Client: What is the starting design, and how does it sit on its target, dephospho-CoA kinase (CoaE) from Thermococci?

Target: MIIGVVGKIAAGKTTVARFFEEKGFCRVSCSDPLIDLLTHNVSDYSWIPELPEKAEPTREKLIEFGKYLKDKYGGDILIRLAVDKKRNCEKVVIDGVRSREEIEAIKRLGGKVIYVEAKPEIRFERLMRRKASKDKGIKTFEDFRAMDDAEERLYHTSELKELADYVIVNEGTLEELREKVERIIEELSKA

Starting binder: QDPDDDEDDELDAILSLLLKLIKAEAKHGGGGSSKAMQERIAMLFEMVDMMVDEDEYEDEDHDD

In silico complex, binder last:
Amino acid sequence: MIIGVVGKIAAGKTTVARFFEEKGFCRVSCSDPLIDLLTHNVSDYSWIPELPEKAEPTREKLIEFGKYLKDKYGGDILIRLAVDKKRNCEKVVIDGVRSREEIEAIKRLGGKVIYVEAKPEIRFERLMRRKASKDKGIKTFEDFRAMDDAEERLYHTSELKELADYVIVNEGTLEELREKVERIIEELSKA
Amino acid sequence: QDPDDDEDDELDAILSLLLKLIKAEAKHGGGGSSKAMQERIAMLFEMVDMMVDEDEYEDEDHDD
Repeated sequence: MIIGVVGKIAAGKTTVARFFEEKGFCRVSCSDPLIDLLTHNVSDYSWIPELPEKAEPTREKLIEFGKYLKDKYGGDILIRLAVDKKRNCEKVVIDGVRSREEIEAIKRLGGKVIYVEAKPEIRFERLMRRKASKDKGIKTFEDFRAMDDAEERLYHTSELKELADYVIVNEGTLEELREKVERIIEELSKA
Repeated sequence: QDPDDDEDDELDAILSLLLKLIKAEAKHGGGGSSKAMQERIAMLFEMVDMMVDEDEYEDEDHDD
């Protein structure tokens, strides 16, 4: 059983993935294979596309290496590696899914995709609630809206939502979100 | 001092730069937008997404 979790910034993707993990799913991020390859910790894999020069897996290096692998080996490469890393798990939840190609790869493997969403106002409020310096990078909802619109244009997030098998609206309490995840797991066990 | 405070400061710096570049692209869109600018914006979006995802779990569980 493979579950992919997709959504916009501050929608609650990681929390949804953790609730699946609490229910016995092995959790893996699309960045985990990148970290493993850059640090040469590859014993969990049955195959690798190539072994890069060993490096500190900074966010910038992870993004650069991920783009390189996708350009060279296909847009589904990180999904294939994440699934291989967790091939001994009966149930896997994949976090960090960002593209149509990755969603389609999950579906080809017989998996299901969950799109996590929340109103922009709620996502803005969550982002502003962080403990940060006095000079926050985004100060107004208008600024957040500009970023949110750019995210839509860059990642085509409305198309990703249409490709999803389930949509979770994360606008309430943590317990309400947990109940939504539990209902999806129950539905999946009956299929 | 506190590693979480340093990361939140880094996130805010990246958000500020991302917003600045988005606004600059809008002002220069027809003639000023370049593939290099769009790639910089994409890089910063992915960094924000990773940082929010990495810290979202800790922030929610830590009761900050």

Consultant: It is a 64-residue minibinder with two helices. The first lies along the target's Arg130, Ile138 and Met147. The second meets the target's Ile9, Ile63 and Tyr155 and sets acidic side chains against Lys13, Arg59 and Arg98. All structures and binding changes here are computed predictions, not observations. Each round edits the incumbent, the best design so far. Edited residues are the binder's, and their partners are the target's.

Client: In the first helix, Ser16 grazes Gly137 and Leu19 rests on Asp143. In the second, Glu56 hydrogen-bonds to Gly12's backbone. S16N+L19K+E56Q: keep or toss?

Consultant: Toss; predicted binding worsens. Asn16 meets Gly137, and Gln56 shifts to Ala10 and Arg126. Lys19 pairs with Asp143, but the binder's Lys23 loses that salt bridge, so the new charge may merely displace an old one.

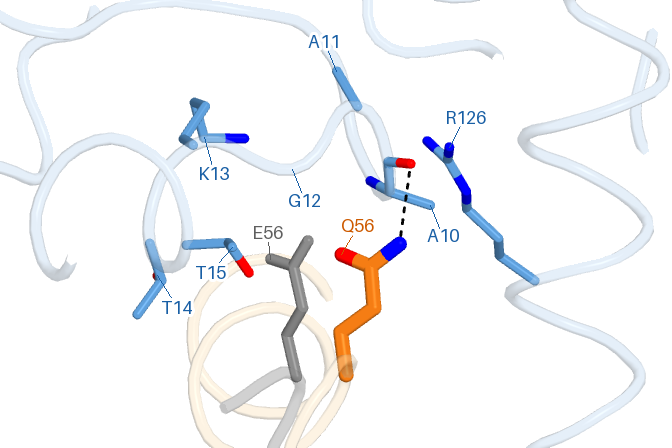
E56Q near the target's Ala10, Gly12 and Arg126, with the old side chain gray, the new one orange and target residues blue. Here and below, any dashes link polar atoms that lie close in one sampled model; some don't hold up in repeat predictions, and the text doesn't count them.

Client: Second-helix Phe45 nestles among Ile9, Met147, Ala150, Glu151, Leu154 and Tyr155. Asp53 pairs with Lys13, and Glu56 holds Gly12. If I introduce F45H+D53N+E56D, does binding go down?

Consultant: Yes, it is predicted to drop. His45 hydrogen-bonds to Glu151 but leaves Met147, Ala150 and Leu154. Asn53 loses the salt bridge, and the shorter Asp56 only brushes Thr15. A polar ring probably suits that largely greasy pocket poorly, though the blame may be shared.

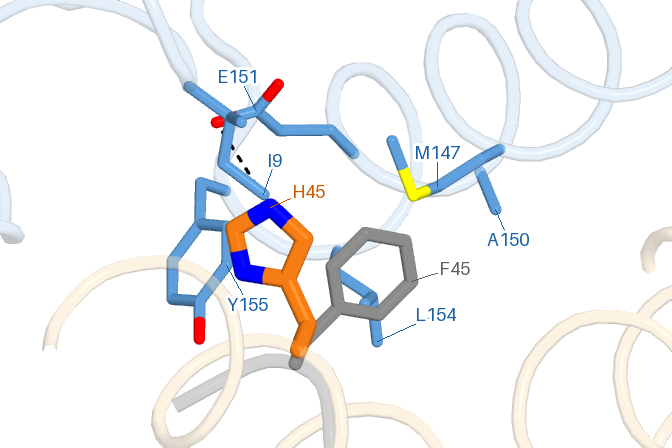
F45H among the target's Ile9, Met147, Glu151 and Tyr155.

Client: Glu7 and Asp8, early in the first helix, pair with Arg59 and Arg130, while the binder's Glu60 skims Leu174. What does E7H+D8T+E60I do to affinity?

Consultant: Leaves it about the same in the model, so the incumbent stays. His7 has no lasting partner, Thr8 meets Ala132, and Ile60 lies against Thr15 and Arg18. Either those salt bridges matter little or the new packing compensates.

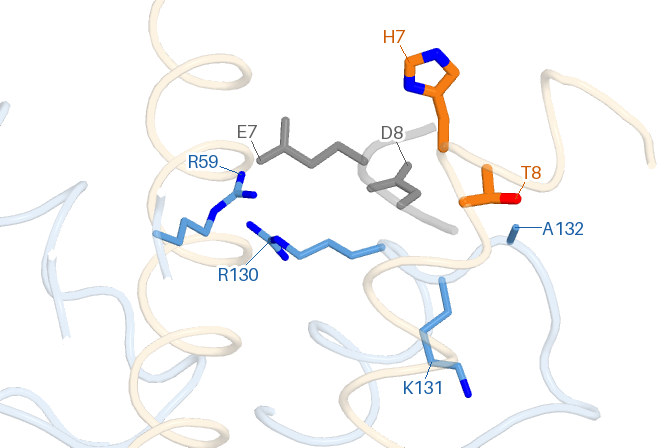
D8T and E7H near the target's Arg59, Arg130 and Ala132.

Client: Asp12 leans on Lys136, Met51 leans on Arg59, and Asp59, near the binder's end, has no regular partner. D12T+M51T+D59W: keep or toss?

Consultant: Toss; modelled binding worsens. Thr12 hydrogen-bonds to Asp135's backbone, Thr51 does so to Arg59, and Trp59 reaches Arg130. Those added contacts don't explain the decline.

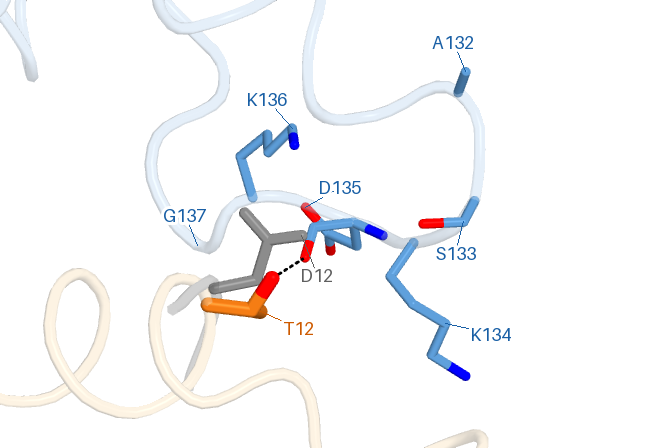
D12T beside the target's Asp135 and Lys136.

Client: Asp12 still touches Lys136, Phe45 fills its pocket, and second-helix Asp55 pairs with Arg130. With D12H+F45L+D55Y, does binding go down?

Consultant: No, it is predicted to go up, and this becomes the incumbent. His12 only skirts the Lys136 loop, and Tyr55 lies against Arg130. Leu45 retains Ala150, Glu151 and Tyr155, while the binder's Gln38 and Ile41 gain Leu154 and its Ala42 gains Tyr155. A smaller hydrophobic side chain may let the helix settle closer, but no edit earns the credit alone.

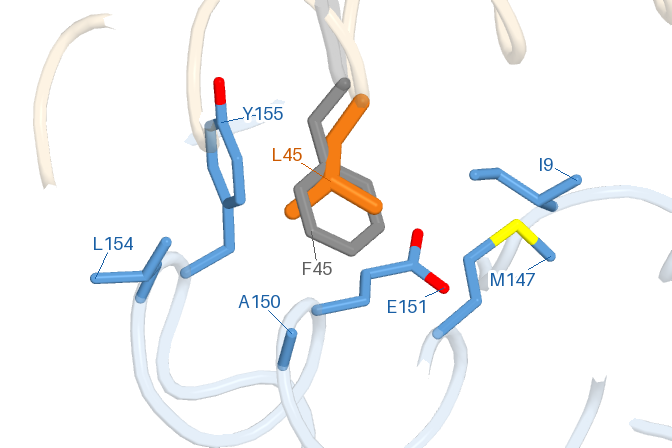
F45L beside the target's Ala150, Glu151, Leu154 and Tyr155.

Client: Now first-helix Leu15 touches Ile138. On the second helix, Glu46 contacts Ile63 and Arg98, and Tyr57 contacts Arg18 and Arg27. What does L15Q+E46H+Y57D do to affinity?

Consultant: Raises it, by prediction, so all three edits join the incumbent. Gln15 hydrogen-bonds to Ile138's backbone, His46 keeps its neighbors and hydrogen-bonds to Arg98, and Asp57 forms a salt bridge with Arg27. Each finds a complementary polar partner, which plausibly explains the joint gain.

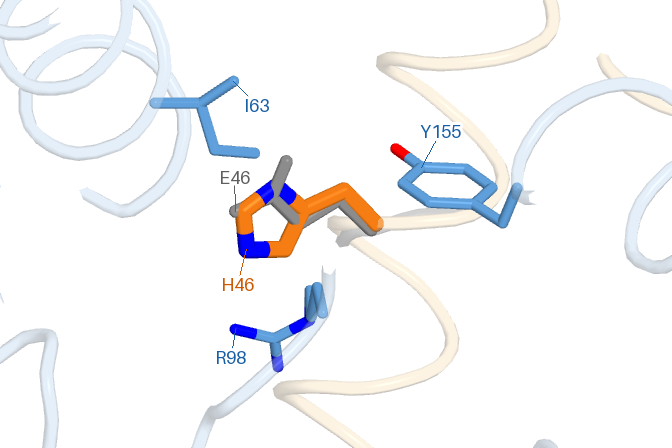
E46H near the target's Ile63 and Arg98.

Client: His12 now rests on Lys136, Ala42 on Tyr155, and Tyr55 on Arg130. H12D+A42M+Y55I: keep or toss?

Consultant: Either. Predicted binding is essentially unaffected, and the incumbent stands. Asp12 pairs with Lys131, Met42 adds Leu154, and Ile55 still meets Arg130. An aromatic ring seems optional at position 55.

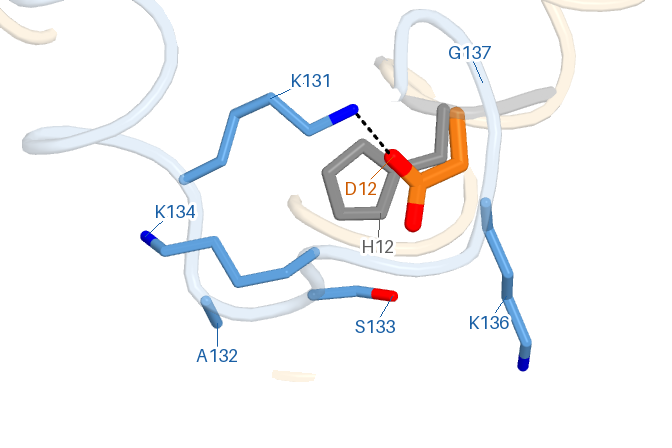
H12D near the target's Lys131 and Lys136.

Client: Again His12 touches Lys136, while Lys23 pairs with Asp143 and second-helix Gln38 touches Leu154. With H12D+K23R+Q38L, does binding go down?

Consultant: No, it holds about steady in the model, and nothing carries forward. Asp12 again finds Lys131. Arg23 and Leu38 keep their predecessors' partners, so they probably do the same jobs.

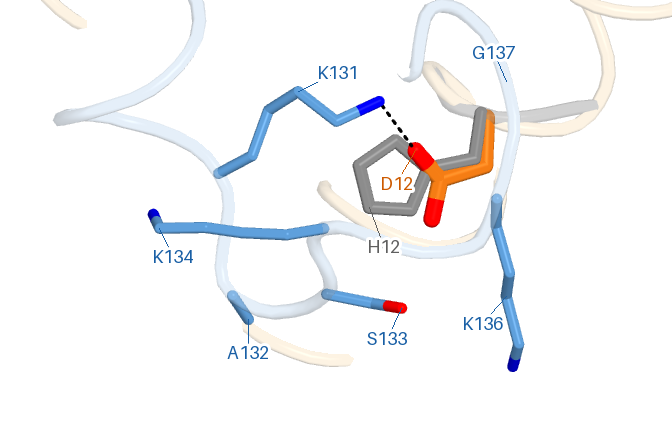
H12D alongside the target's Lys131, Lys134 and Lys136.

Client: Asp8 now only grazes Arg130, His12 touches Lys136, and Asp53 engages Lys13 and Thr14. What does D8Q+H12D+D53N do to affinity?

Consultant: Leaves the prediction about level, so the incumbent remains. Gln8 sits free, Asp12 pairs with Lys131, and Asn53 makes only glancing contacts. The charge at 53 looks dispensable, unless Asp12's bridge offsets its loss.

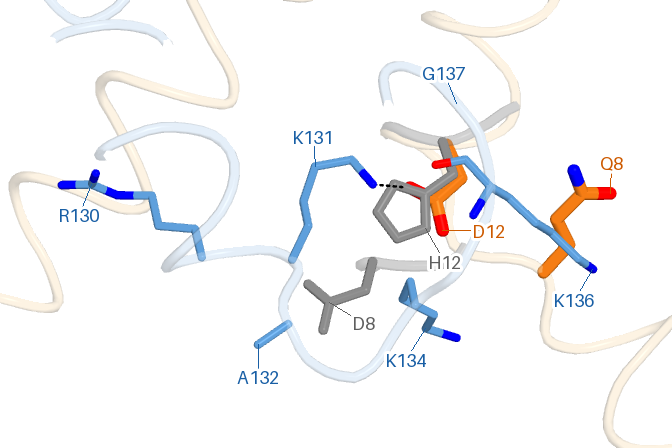
H12D and D8Q near the target's Arg130, Lys131 and Lys136.

Client: Along the second helix, Ala42 meets Tyr155, Asp49 bridges Lys13 and Arg98 beside Ile9, and Glu56 hydrogen-bonds to Thr15. A42G+D49E+E56L: keep or toss?

Consultant: Toss; predicted binding worsens sharply. Gly42 keeps only a backbone hydrogen bond. Glu49 retains both bridges but nears the like-charged Glu151. Leu56 cannot hydrogen-bond through its side chain and moves to Ala10 and Arg126. Repulsion, lost anchoring and glycine's weak helix preference could all contribute.

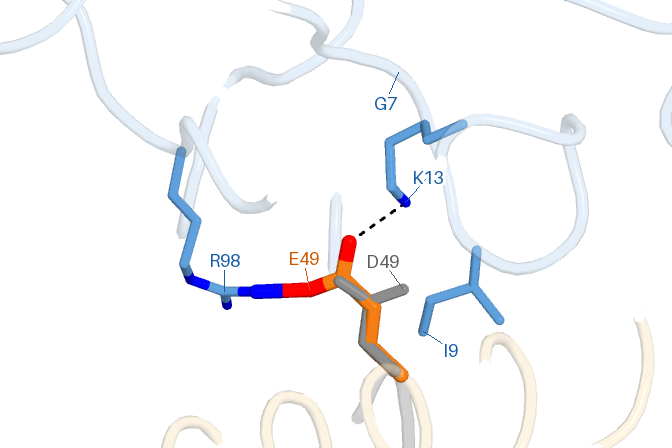
D49E among the target's Ile9, Lys13 and Arg98.

Client: Met51 leans on Arg59, the binder's Asp59 is unengaged, and its Glu60 touches Arg18. With M51T+D59E+E60L, does binding go down?

Consultant: No, the computed binding holds roughly steady, and the incumbent stays. Thr51 hydrogen-bonds to Arg59, Glu59 skims Arg130, and Leu60 meets Thr15 and Arg18. These positions seem tolerant, which suggests M51T alone didn't cause round four's decline.

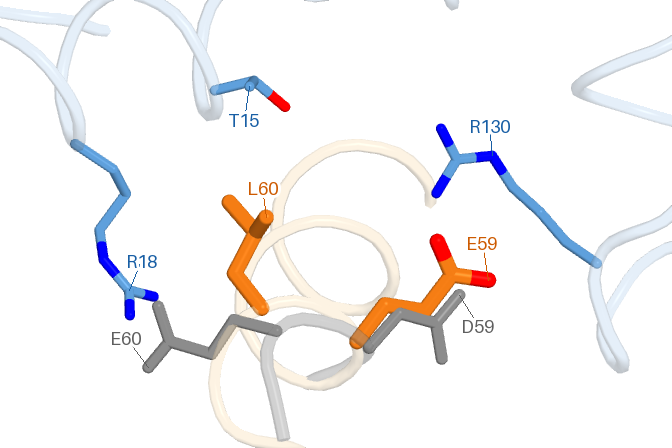
E60L and D59E near the target's Thr15, Arg18 and Arg130.

Client: Gln15 holds Ile138's backbone, Leu45 sits against Ala150, Glu151 and Tyr155, and second-helix Glu54 pairs with Arg59. What does Q15H+L45H+E54R do to affinity?

Consultant: Reduces it greatly, by prediction. The binder cannot be placed reliably, so new contacts are unknown. From the incumbent's geometry, I suspect histidine again mismatches the pocket at 45 and Arg54 repels Arg59.

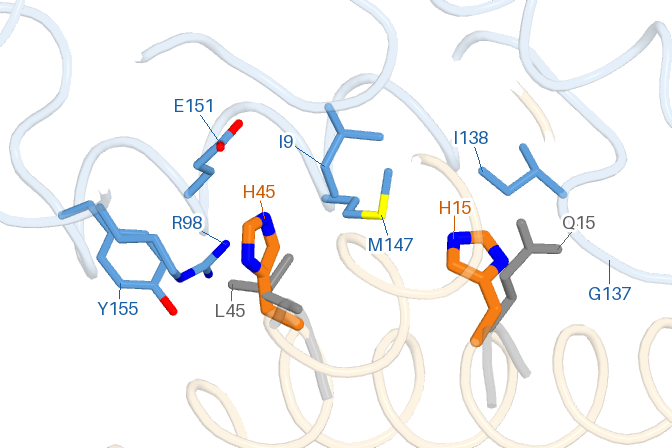
L45H and Q15H with the target's Ile138, Glu151 and Tyr155.

Client: In the first helix, Leu19 touches Ile138 and Asp143, and Ile22 touches Ala146 and Ala150. Asp53 engages Lys13 and Thr14. L19F+I22L+D53Y: keep or toss?

Consultant: Toss; modelled binding is far worse, with no trustworthy arrangement to inspect. Since asparagine is tolerated at 53 in round nine, crowding by the new aromatic rings seems likelier than lost charge, but that is conjecture.

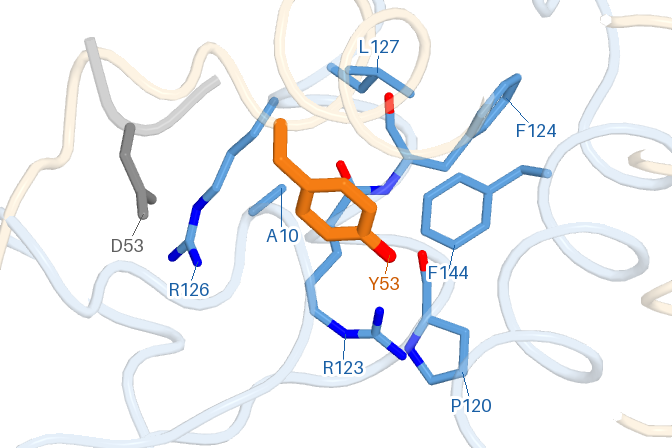
D53Y, with the variant laid onto the incumbent's pose, near the target's Ala10, Arg123, Arg126 and Leu127.

Client: Asp49 bridges Lys13 and Arg98, neighboring Met50 lies on Arg59 and Ile63, and the binder's Asp59 is free. With D49E+M50R+D59N, does binding go down?

Consultant: Yes, it drops in the prediction. Glu49 again keeps its bridges but approaches Glu151. Arg50 hydrogen-bonds to Ser31 and leaves Arg59, while Asn59 stays free. Glutamate may be too long at 49, and a positive charge at 50 may be unwelcome near Arg59.

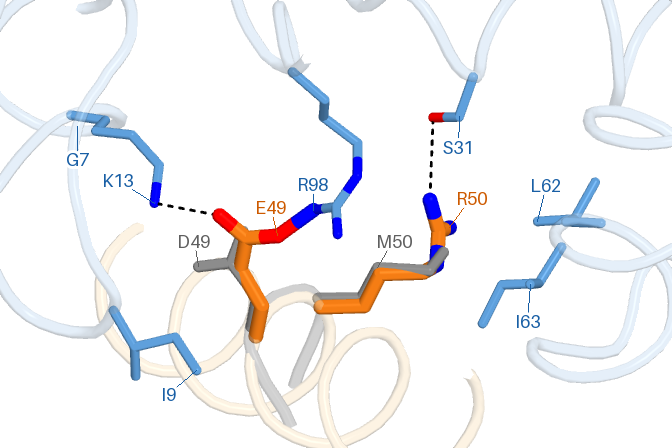
D49E and M50R near the target's Lys13, Ser31, Ile63 and Arg98.

Client: First-helix Asp9 has no stable partner, second-helix Glu39 brushes Lys67, and Leu45 occupies its pocket. What does D9N+E39Q+L45P do to affinity?

Consultant: Reduces predicted affinity severely, and the binder's placement becomes uncertain. Proline lacks the backbone hydrogen a helix needs, so Pro45 is the likeliest cause. The other edits are mild and peripheral.

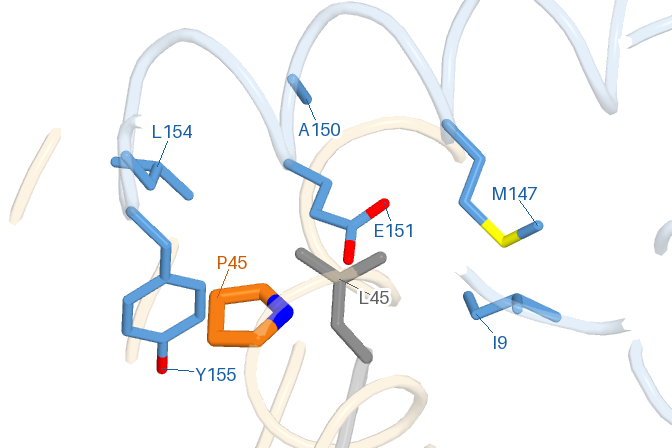
L45P with the target's Ala150, Glu151 and Tyr155.

Client: Along the first helix, Glu10 pairs with Arg59, Ile22 touches Ala146 and Ala150, and Glu25 pairs with Arg153. E10S+I22W+E25R: keep or toss?

Consultant: Toss; expected binding falls steeply. Ser10 loses its partner, Trp22 extends to Arg153, and Arg25 puts a like charge beside that same arginine. The binder's His46, Glu56 and Asp57 also lose contacts. Lost salt bridges, repulsion and added bulk may together unseat it.

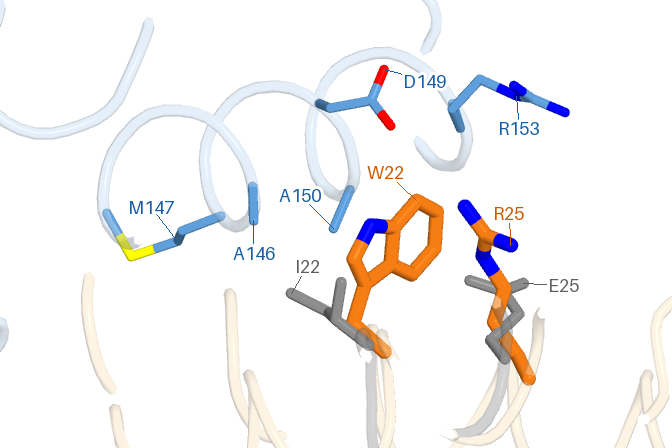
I22W and E25R near the target's Ala146, Ala150 and Arg153.

Client: Which design comes out best?

Consultant: The incumbent from round six, carrying D12H+L15Q+F45L+E46H+D55Y+Y57D. It is predicted to bind better than the start, with a confidently modelled interface.

Final binder: QDPDDDEDDELHAIQSLLLKLIKAEAKHGGGGSSKAMQERIAMLLHMVDMMVDEYEDEDEDHDD

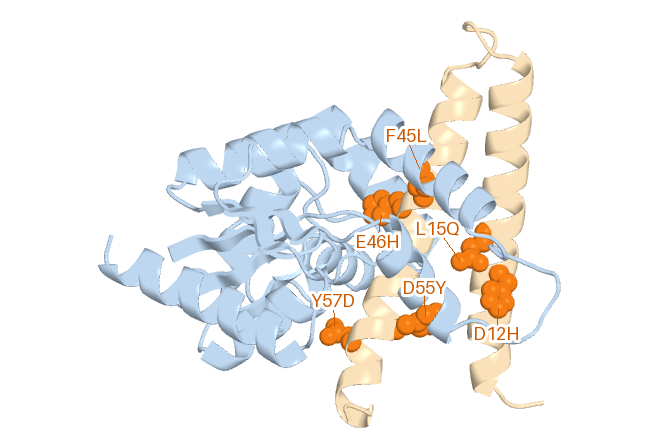
The final complex, with the target pale blue, the binder pale orange and side chains that differ from the start as orange spheres.

Client: So what does this target want from a binder?

Consultant: The predictions favor a hydrophobic center ringed by matched polar groups, though the grouped edits make each assignment an inference. In the center, they favor a moderately sized binder Leu45 against the target's Ala150 and Tyr155, supported by binder Leu19 at Ile138, Ile22 at Ala146 and Met50 at Ile63.

Around it, they favor acids facing the target's basic residues: a short Asp49 for Lys13 and Arg98, Glu10 and Glu54 for Arg59, Glu25 for Arg153, and Asp57 for Arg27. Hydrogen bonds complete the fit, from binder Gln15 to Ile138's backbone, His46 to Arg98 and Glu56 to Thr15. Binder positions 8, 12, 55 and 60 appear more forgiving.

The predictions argue against histidine or proline at binder position 45, a longer acid at 49, replacing Glu56, bulky rings at 19, 22 or 53, and positive charges facing the target's arginines. Extra contacts alone do not guarantee better predicted binding.